Single-residue changes in a helical minibinder against a methyltransferase DNA-binding domain

The target is the DNA-binding domain of methylated-DNA-(protein)-cysteine S-methyltransferase from Luminiphilus syltensis. The binder is a 71-residue helical minibinder. Every structure and every binding outcome described here is computed from modelled interfaces, not measured at the bench.

Target sequence: MSTLLDPTRVHTVVARIPEGRVASYGQIAELAGYPRRARWIGKVLSAIPSDSALPWHRVIASSGQITCPRAQDAAQRLKAEGVSVSKRRVSLTRYRWQP

Starting binder sequence: SQNAPIEEMLDELDREARKFPGDPEAKRVRRAIEEMRRIVRGKGAERYSREEIDRRFLRVLDRALRFLRAQ

Backbone model:
């Protein structure tokens, strides 16, 4: 049984988030097999290059707030996907990824 | 195994790329996927650090996603 934190599990889960949908850091953590490691998910995603096709911008705080260091870029990308963004906040009720 | 999530994603990307059988970039994506499969299977997985596997996987994922979104 491995308890080692493996970023590849995070990358595979995030890659599955559809255009126009968002997921919380906690949701990604649970899906990747690392419940309660939401802070670490944020660290993994911040290391992904900004120009990557991996949709790091689709992962937001459970409050609906866009909290990553590249928040303005993330907001612009979500808007381009048809997601309503107001004051760096997205409605998880409306837009949460339901895999 | 530790690489099962990678292999599952590679299989999915391969299925998507196969929808474009005559496209030269789709063929390159599929070749990159097969190279990545060899790395994560068998003795290949023992030859590479987890950091190297992750880095190479990200490159394959990037190329595949860019191609598929352009379609």
């Amino acid at each position: 049984m491995s308890t080692l934190l493996d970023p590849t599990r995070v990358h595979t889960v995030v890659a599955r988030i559809p255009e126009g949908r968002v997921a919380s850091y906690g949701q990604i953590a649970e899906l990747a097999g690392y419940p309660r490691r939401a802070r670490w998910i944020g660290k993994v995603l911040s290391a992904i290059p900004s120009d990557s096709a991996l949709p790091w911008h689709r992962v937001i705080a459970s409050s609906g707030q866009i909290t990553c260091p590249r928040a303005q870029d993330a907001a612009q990308r979500l808007k381009a996907e048809g997601v309503s963004v107001s004051k760096r906040r997205v409605s998880l009720t409306r837009y949460r990824w339901q895999p | 195994s530790q690489n099962a999530p990678i292999e599952e994603m590679l299989d999915e990307l391969d299925r998507e790329a196969r929808k474009f059988p005559g496209d030269p970039e789709a063929k390159r994506v599929r070749r990159a996927i097969e190279e990545m499969r060899r790395i994560v299977r068998g003795k290949g997985a023992e030859r590479y650090s987890r950091e190297e596997i992750d880095r190479r996987f990200l490159r394959v994922l990037d190329r595949a996603l860019r191609f598929l979104r352009a379609q």

In the starting model, the binder lays two of its helices, the first and the fourth, against one target helix (Pro7 to Arg16) and two nearby loops, one around Asp6 and one running from Asp51 to Leu54. From binder helix 1, Ile6 packs against target Thr8, Met9 against Thr12 and Arg16, and Glu12 forms a salt bridge with Arg16. Helix 4 supplies the rest. Arg50 pairs with target Asp6 and hydrogen-bonds Thr8; Asp54 packs on Thr8 and hydrogen-bonds His11; Phe57, Leu58 and Leu61 cover Thr12, His11, Ala15 and Leu54. Further along, Asp62 hydrogen-bonds both Ser52 and the backbone of Ala53, Leu65 packs on Ala53 and Leu54, and Arg66 and Arg69 hydrogen-bond the backbones of Asp51 and Ala53. This design is the first baseline.

The first round concerns Arg69, near the end of binder helix 4, whose side chain hydrogen-bonds the backbone of target Ala53 and also packs on that residue. The mutation is R69F. Computed binding goes down, and the baseline stays as it is. Phe69 still packs on Ala53 but makes no hydrogen bond there, so the lost polar contact is a plausible cause.

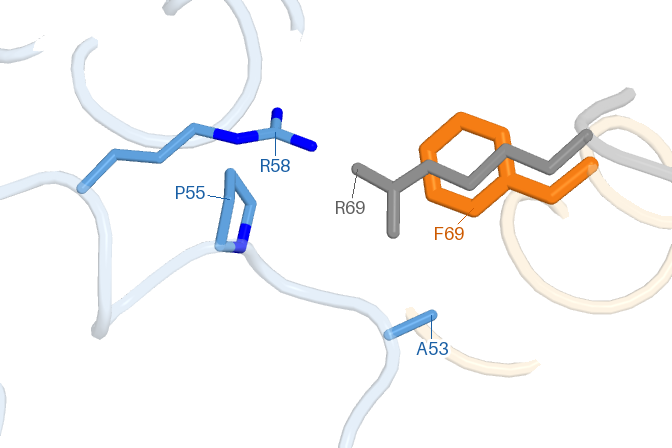
Close-up of R69F, with the old side chain in gray, the new one in orange and target residues Ala53, Pro55 and Arg58 in blue. Only one of the repeated predictions is pictured each time, with dashes for its possible hydrogen bonds; a bond that most other predictions lack is treated as absent in the text.

The next round returns to binder Arg69, with the same two contacts to target Ala53, and places a larger aromatic there: R69W. The variant is expected to be a weaker binder than the baseline, which is kept. Trp69 packs on Ala53, again without the hydrogen bond. As with Phe69, extra aromatic surface does not appear to make up for the arginine's polar contact.

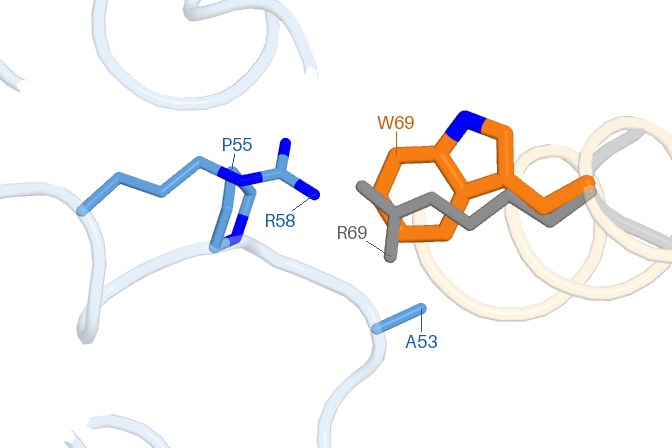
Close-up of R69W, with target residues Ala53, Pro55 and Arg58 drawn.

Asp14 lies in binder helix 1 and has no steady contact with the target. The mutation D14E keeps the negative charge and lengthens the side chain. It is predicted to be neutral, and the baseline is unchanged. Glu14 makes no steady contact either. The model does lose the hydrogen bond from binder Arg69 to the Ala53 backbone, yet the prediction hardly moves, a hint that this one bond is not decisive by itself.

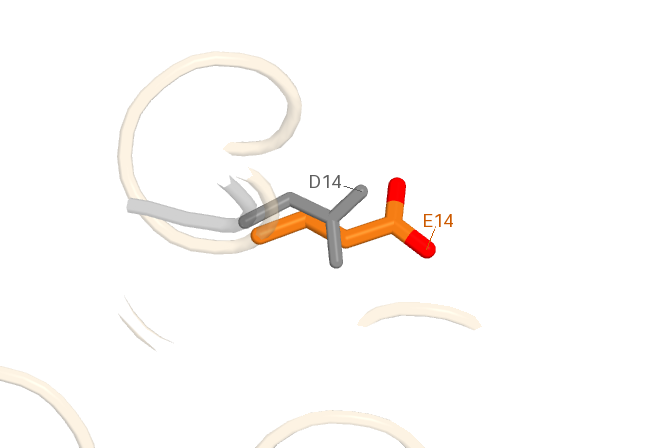
Close-up of D14E, where no target residue is close enough to be drawn.

Ile6, also in binder helix 1, packs on target Thr8. The mutation I6V trims this side chain slightly while keeping it hydrophobic and branched. It is predicted to be beneficial, by a plain margin, and Val6 is carried forward in the new baseline. Val6 still packs on Thr8, and binder Phe57 now reaches Thr8 as well. The smaller side chain may leave room for that added contact, though the model does not prove the link.

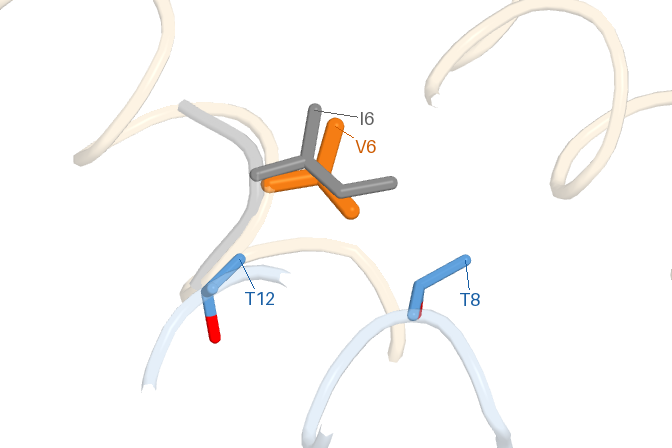
Close-up of I6V, with target residues Thr8 and Thr12 drawn.

Asp62 sits in binder helix 4 against the target's second loop, where it hydrogen-bonds Ser52, packs on it, and hydrogen-bonds the backbone of Ala53. The mutation D62Y replaces this small acid with a bulky aromatic. Computed binding goes down by a large margin, and Asp62 stays in the baseline. The complex is no longer modelled with confidence, so the contacts of Tyr62 cannot be read reliably. Loss of the compact polar group that serves Ser52 and Ala53 is the likeliest reason.

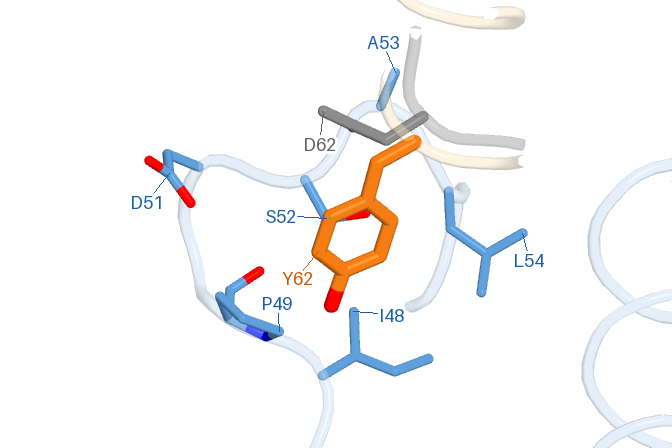
Close-up of D62Y, with target residues Ile48, Pro49, Asp51, Ser52, Ala53 and Leu54 drawn.

One helical turn further on, binder Arg66 hydrogen-bonds the backbone of target Asp51. The mutation R66E reverses its charge. This change is expected to reduce affinity, and the baseline stands. Glu66 has only a marginal contact with Ala53, and the model also loses the packing of Phe57 on Thr8 and of Leu61 on His11. A negative side chain is probably a poor fit beside the acidic Asp51.

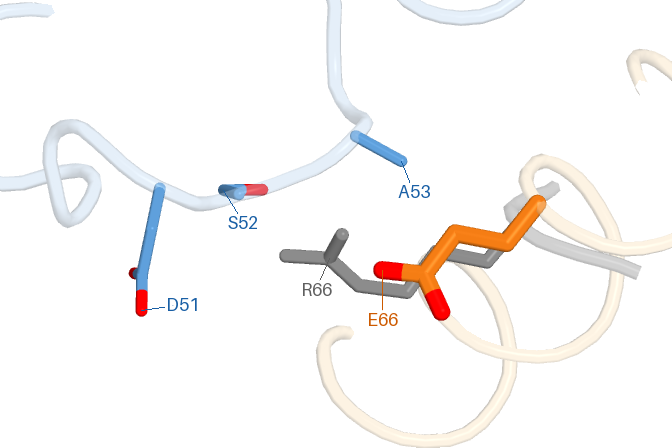
Close-up of R66E, with target residues Asp51, Ser52 and Ala53 drawn.

Binder Arg50, at the start of helix 4, forms a salt bridge with target Asp6. The mutation R50Q leaves a polar side chain but removes the positive charge. The result is predicted to be deleterious, and Arg50 remains. Gln50 only grazes Met1, Ser2, Thr3 and Asp6. Nearby, binder Asp54 loses its hydrogen bond to His11 and lies close to Asp6, a like charge. The missing positive charge opposite Asp6 is the simplest explanation.

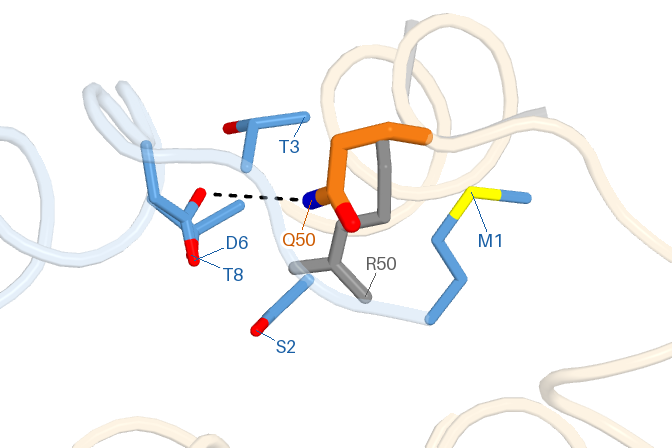
Close-up of R50Q, with target residues Met1, Ser2, Thr3, Asp6 and Thr8 drawn.

Leu58, in the middle of binder helix 4, packs on target His11. The mutation L58A cuts this side chain down to a methyl group. The variant is expected to be a weaker binder, so the baseline does not change. Ala58 is left with slight contacts to His11 and Leu54, and binder Arg69 no longer packs on Ala53. The loss of hydrophobic surface over His11 probably accounts for much of the drop.

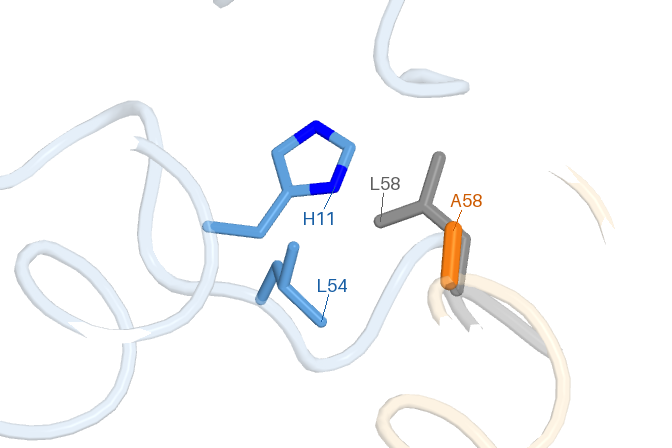
Close-up of L58A, with target residues His11 and Leu54 drawn.

Ser1, in the loop at the start of the binder, has no steady target contact. The mutation S1D adds a negative charge there. Computed binding stays about level, and Ser1 is retained. Asp1 finds no steady partner on the target, which fits the absence of an effect.

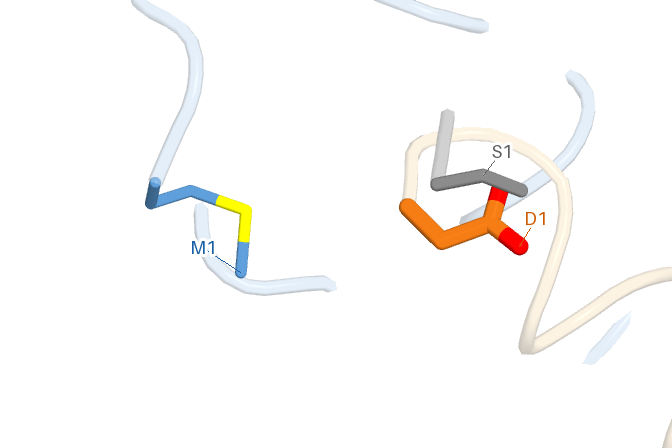
Close-up of S1D, with target residue Met1 drawn.

Attention moves to binder Asp54 in helix 4, which in the current baseline packs on target Pro7 and Thr8 and hydrogen-bonds His11. The mutation D54E preserves the charge and adds one carbon to the side chain. It is expected to enhance affinity by a large margin, and Glu54 joins Val6 in the new baseline. Glu54 packs on Pro7, Thr8 and His11, and although the hydrogen bond to His11 is no longer seen, binder Phe57 now packs on His11 too. The longer side chain's broader packing may outweigh the lost bond, but these contacts alone do not clearly explain so large a gain.

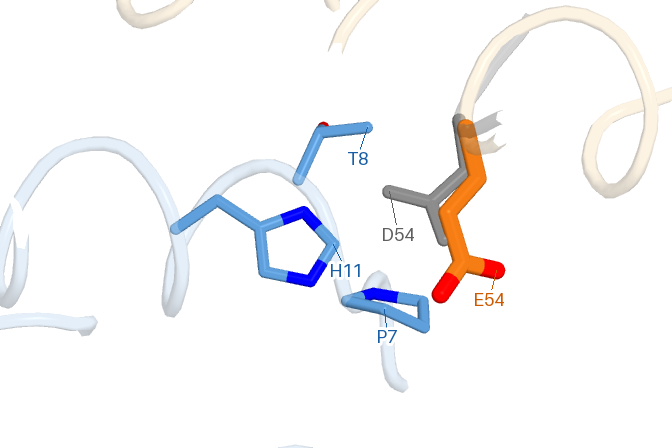
Close-up of D54E, with target residues Pro7, Thr8 and His11 drawn.

Binder Asp62 comes up again, still hydrogen-bonded to target Ser52 and to the Ala53 backbone. This time the mutation is D62V, which puts a compact hydrophobic side chain in place of the acid. It is predicted to be strongly deleterious, and the baseline holds. Once more the model has no trustworthy placement from which to read contacts. Valine cannot form side-chain hydrogen bonds, so the loss of those to Ser52 and Ala53 is a likely cause, as it is for Tyr62.

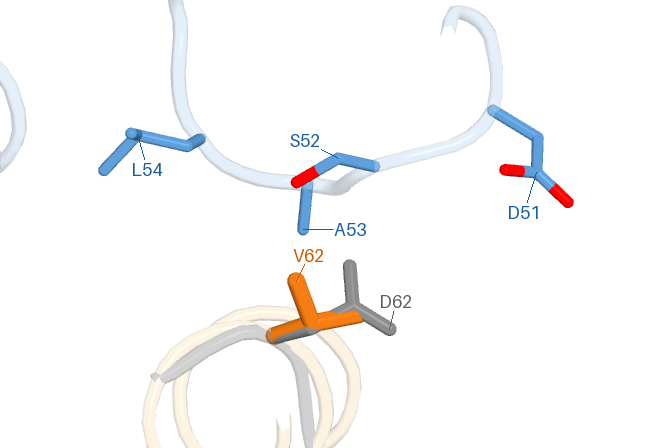
Close-up of D62V, with the variant laid onto the earlier design's pose and target residues Asp51, Ser52, Ala53 and Leu54 drawn.

Glu35 belongs to binder helix 2 and has no steady contact with the target. The mutation E35A removes its charge and most of its side chain. The change is predicted to be neutral, and Glu35 stays. Ala35 is equally without a steady contact, in keeping with a position outside the interface.

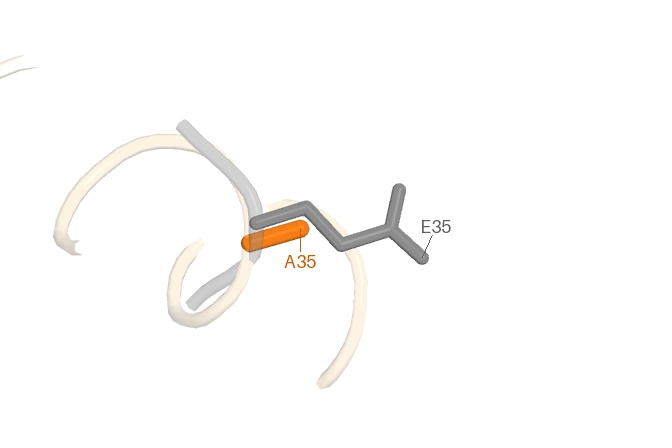
Close-up of E35A, where no target residue is close enough to be drawn.

Arg56 is in binder helix 4, yet unlike several of its neighbors it makes no steady target contact. The mutation R56L exchanges a positive charge for a hydrophobic side chain. No real shift in computed binding follows, and the baseline is left alone. Leu56 does not engage the target steadily, so there is little at the interface for the change to affect.

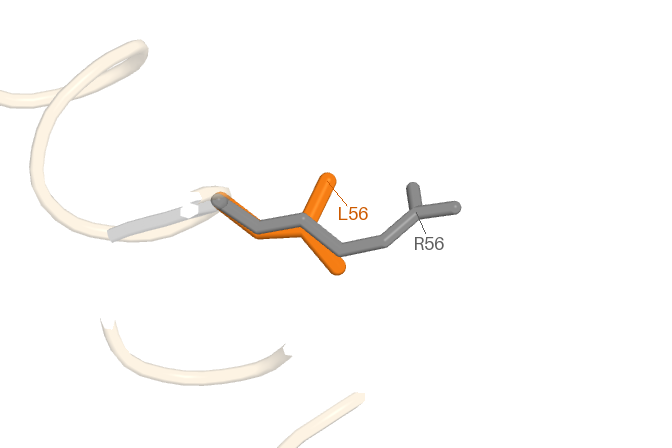
Close-up of R56L, where no target residue is close enough to be drawn.

Gly44, in binder helix 3, also lacks a steady target contact. The mutation G44A adds a single methyl group. The variant is expected to bind about as well as the baseline, which is kept. Ala44 touches nothing on the target steadily. Binder Met9 loses its packing on Ala15 in this model, apparently at little cost.

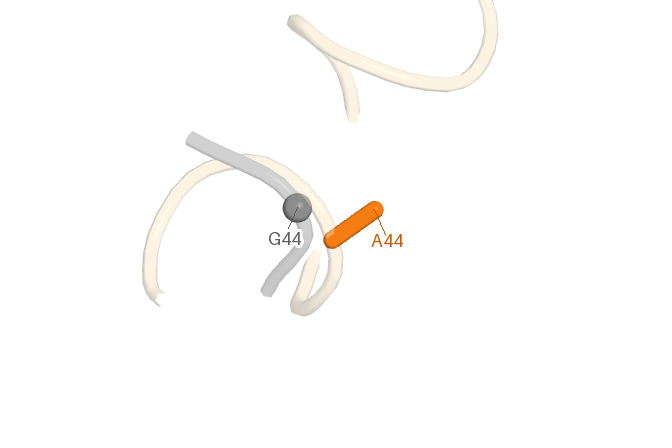
Close-up of G44A, where no target residue is close enough to be drawn.

Phe57, in binder helix 4, now packs on three target residues: Thr8, His11 and Thr12. The mutation F57V substitutes a much smaller, non-aromatic side chain. Computed binding goes down, and Phe57 remains in place. Val57 keeps only the contact with Thr8, while binder Leu58 gains packing on Leu54. That gain does not seem to offset the reduced coverage of His11 and Thr12.

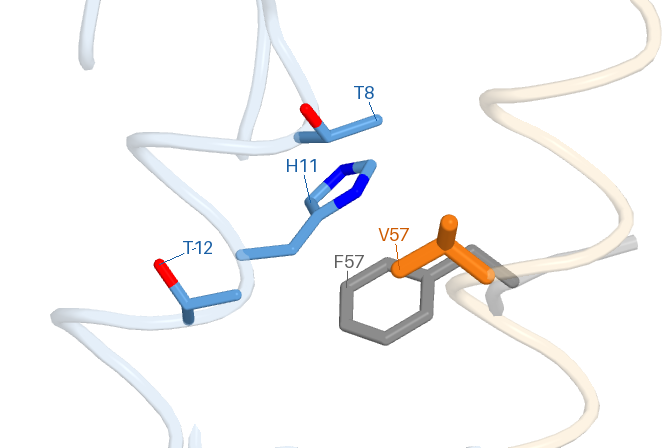
Close-up of F57V, with target residues Thr8, His11 and Thr12 drawn.

Binder Arg50 and its salt bridge to target Asp6 are revisited with R50L, a mutation that swaps the charged side chain for a hydrophobic one. It is predicted to be deleterious, and the baseline keeps its arginine. Leu50 has no steady target contact. Elsewhere, the backbone of binder Gln2 gains a hydrogen bond to Arg9, and Met9 loses its packing on Ala15. As with Gln50, the absence of a positive charge facing Asp6 is the likely reason.

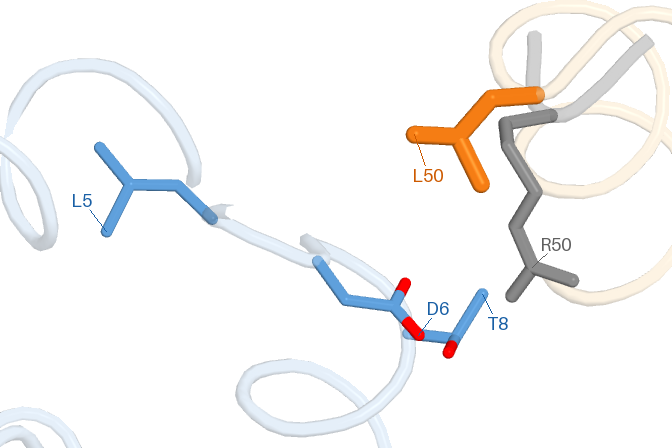
Close-up of R50L, with target residues Leu5, Asp6 and Thr8 drawn.

A third substitution at binder Asp62, which hydrogen-bonds target Ser52 and the Ala53 backbone, is D62N. This mutation removes the negative charge but keeps a polar side chain of nearly the same size. It is predicted to be neutral, and Asp62 is retained. Asn62 reproduces all the contacts of Asp62: both hydrogen bonds and the packing on Ser52. Taken with Tyr62 and Val62, this suggests that compact hydrogen-bonding ability matters here more than charge.

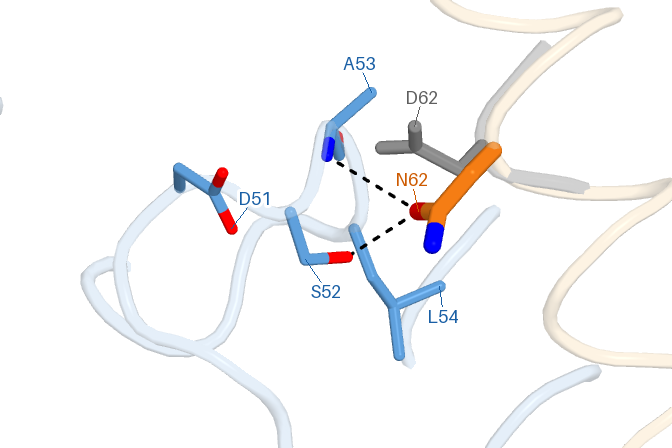
Close-up of D62N, with target residues Asp51, Ser52, Ala53 and Leu54 drawn.

Leu61, in binder helix 4, packs on target His11 and Ala15. The mutation L61A shortens it to a methyl group. The change is expected to reduce affinity, and the baseline is not altered. Ala61 makes only a faint contact with Leu54, and binder Phe57 no longer packs on Thr8, although Pro5 gains packing on Thr12. Reduced hydrophobic contact with His11 and Ala15 is a reasonable explanation.

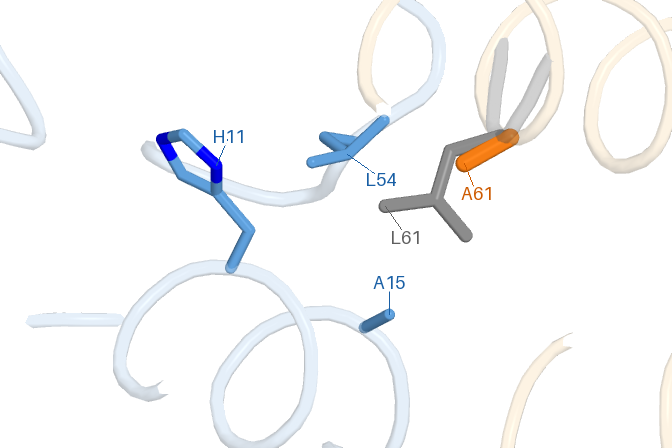
Close-up of L61A, with target residues His11, Ala15 and Leu54 drawn.

In the last round, binder Phe57, packed on target Thr8, His11 and Thr12, is replaced by a long, flexible, non-aromatic side chain: F57M. The variant is expected to be a weaker binder, and Phe57 stays. Met57 packs on Thr8 alone. Binder Leu58 gains packing on Leu54 and the Gln2 backbone gains a hydrogen bond to Arg9, while Pro5 loses its packing on Arg9. Since both Val57 and Met57 lose His11 and Thr12, the broad aromatic ring seems to suit this patch.

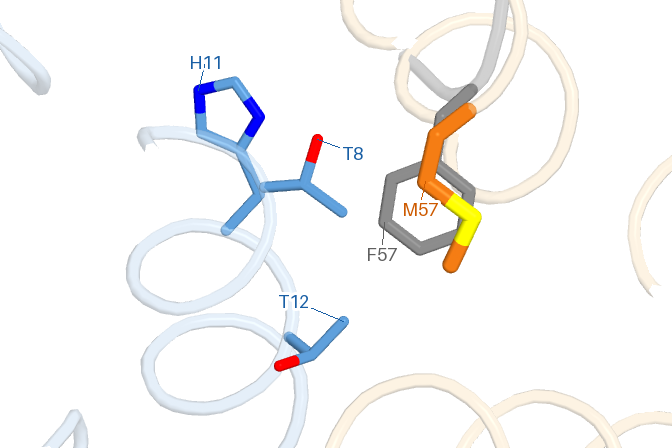
Close-up of F57M, with target residues Thr8, His11 and Thr12 drawn.

The overall best design is therefore the starting sequence with two mutations, I6V and D54E. It is expected to be a far stronger binder than the start, with the larger step arriving with D54E, made when Val6 was already present.

Final binder sequence: SQNAPVEEMLDELDREARKFPGDPEAKRVRRAIEEMRRIVRGKGAERYSREEIERRFLRVLDRALRFLRAQ

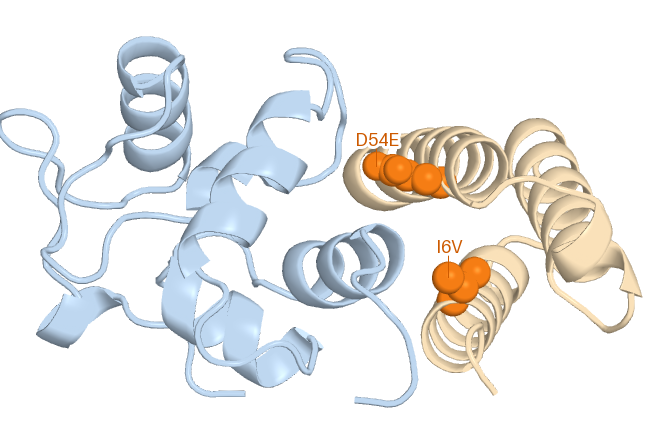
The whole final complex, with the target in pale blue, the binder in pale orange and the side chains that differ from the start shown as orange spheres.

Taken together, the predictions favor a binder that covers the target helix from Pro7 to Arg16 with hydrophobic side chains and meets the flanking loops with well-matched polar ones. Helix 4 carries most of this interface. Position 57 favors phenylalanine over valine or methionine, and positions 58 and 61 favor leucine over alanine, all around His11. At position 6, valine is favored over isoleucine against Thr8. At position 54, glutamate is favored over aspartate, for reasons the contacts only partly show.

Among the polar positions, 50 favors arginine opposite Asp6, since neither glutamine nor leucine replaces it well. Position 62 favors a small side chain able to hydrogen-bond Ser52 and the Ala53 backbone; aspartate and asparagine serve about equally, while tyrosine and valine are predicted to be severely harmful. Position 66 favors arginine over glutamate near Asp51, and position 69 favors arginine over phenylalanine or tryptophan beside Ala53, although its hydrogen bond alone does not appear decisive. Changes at positions 1, 14, 35, 44 and 56, which lack steady target contacts, make little predicted difference. What the predictions advise against is trimming the hydrophobic residues over His11, removing the positive charge facing Asp6, and putting a side chain that is bulky or unable to hydrogen-bond against Ser52.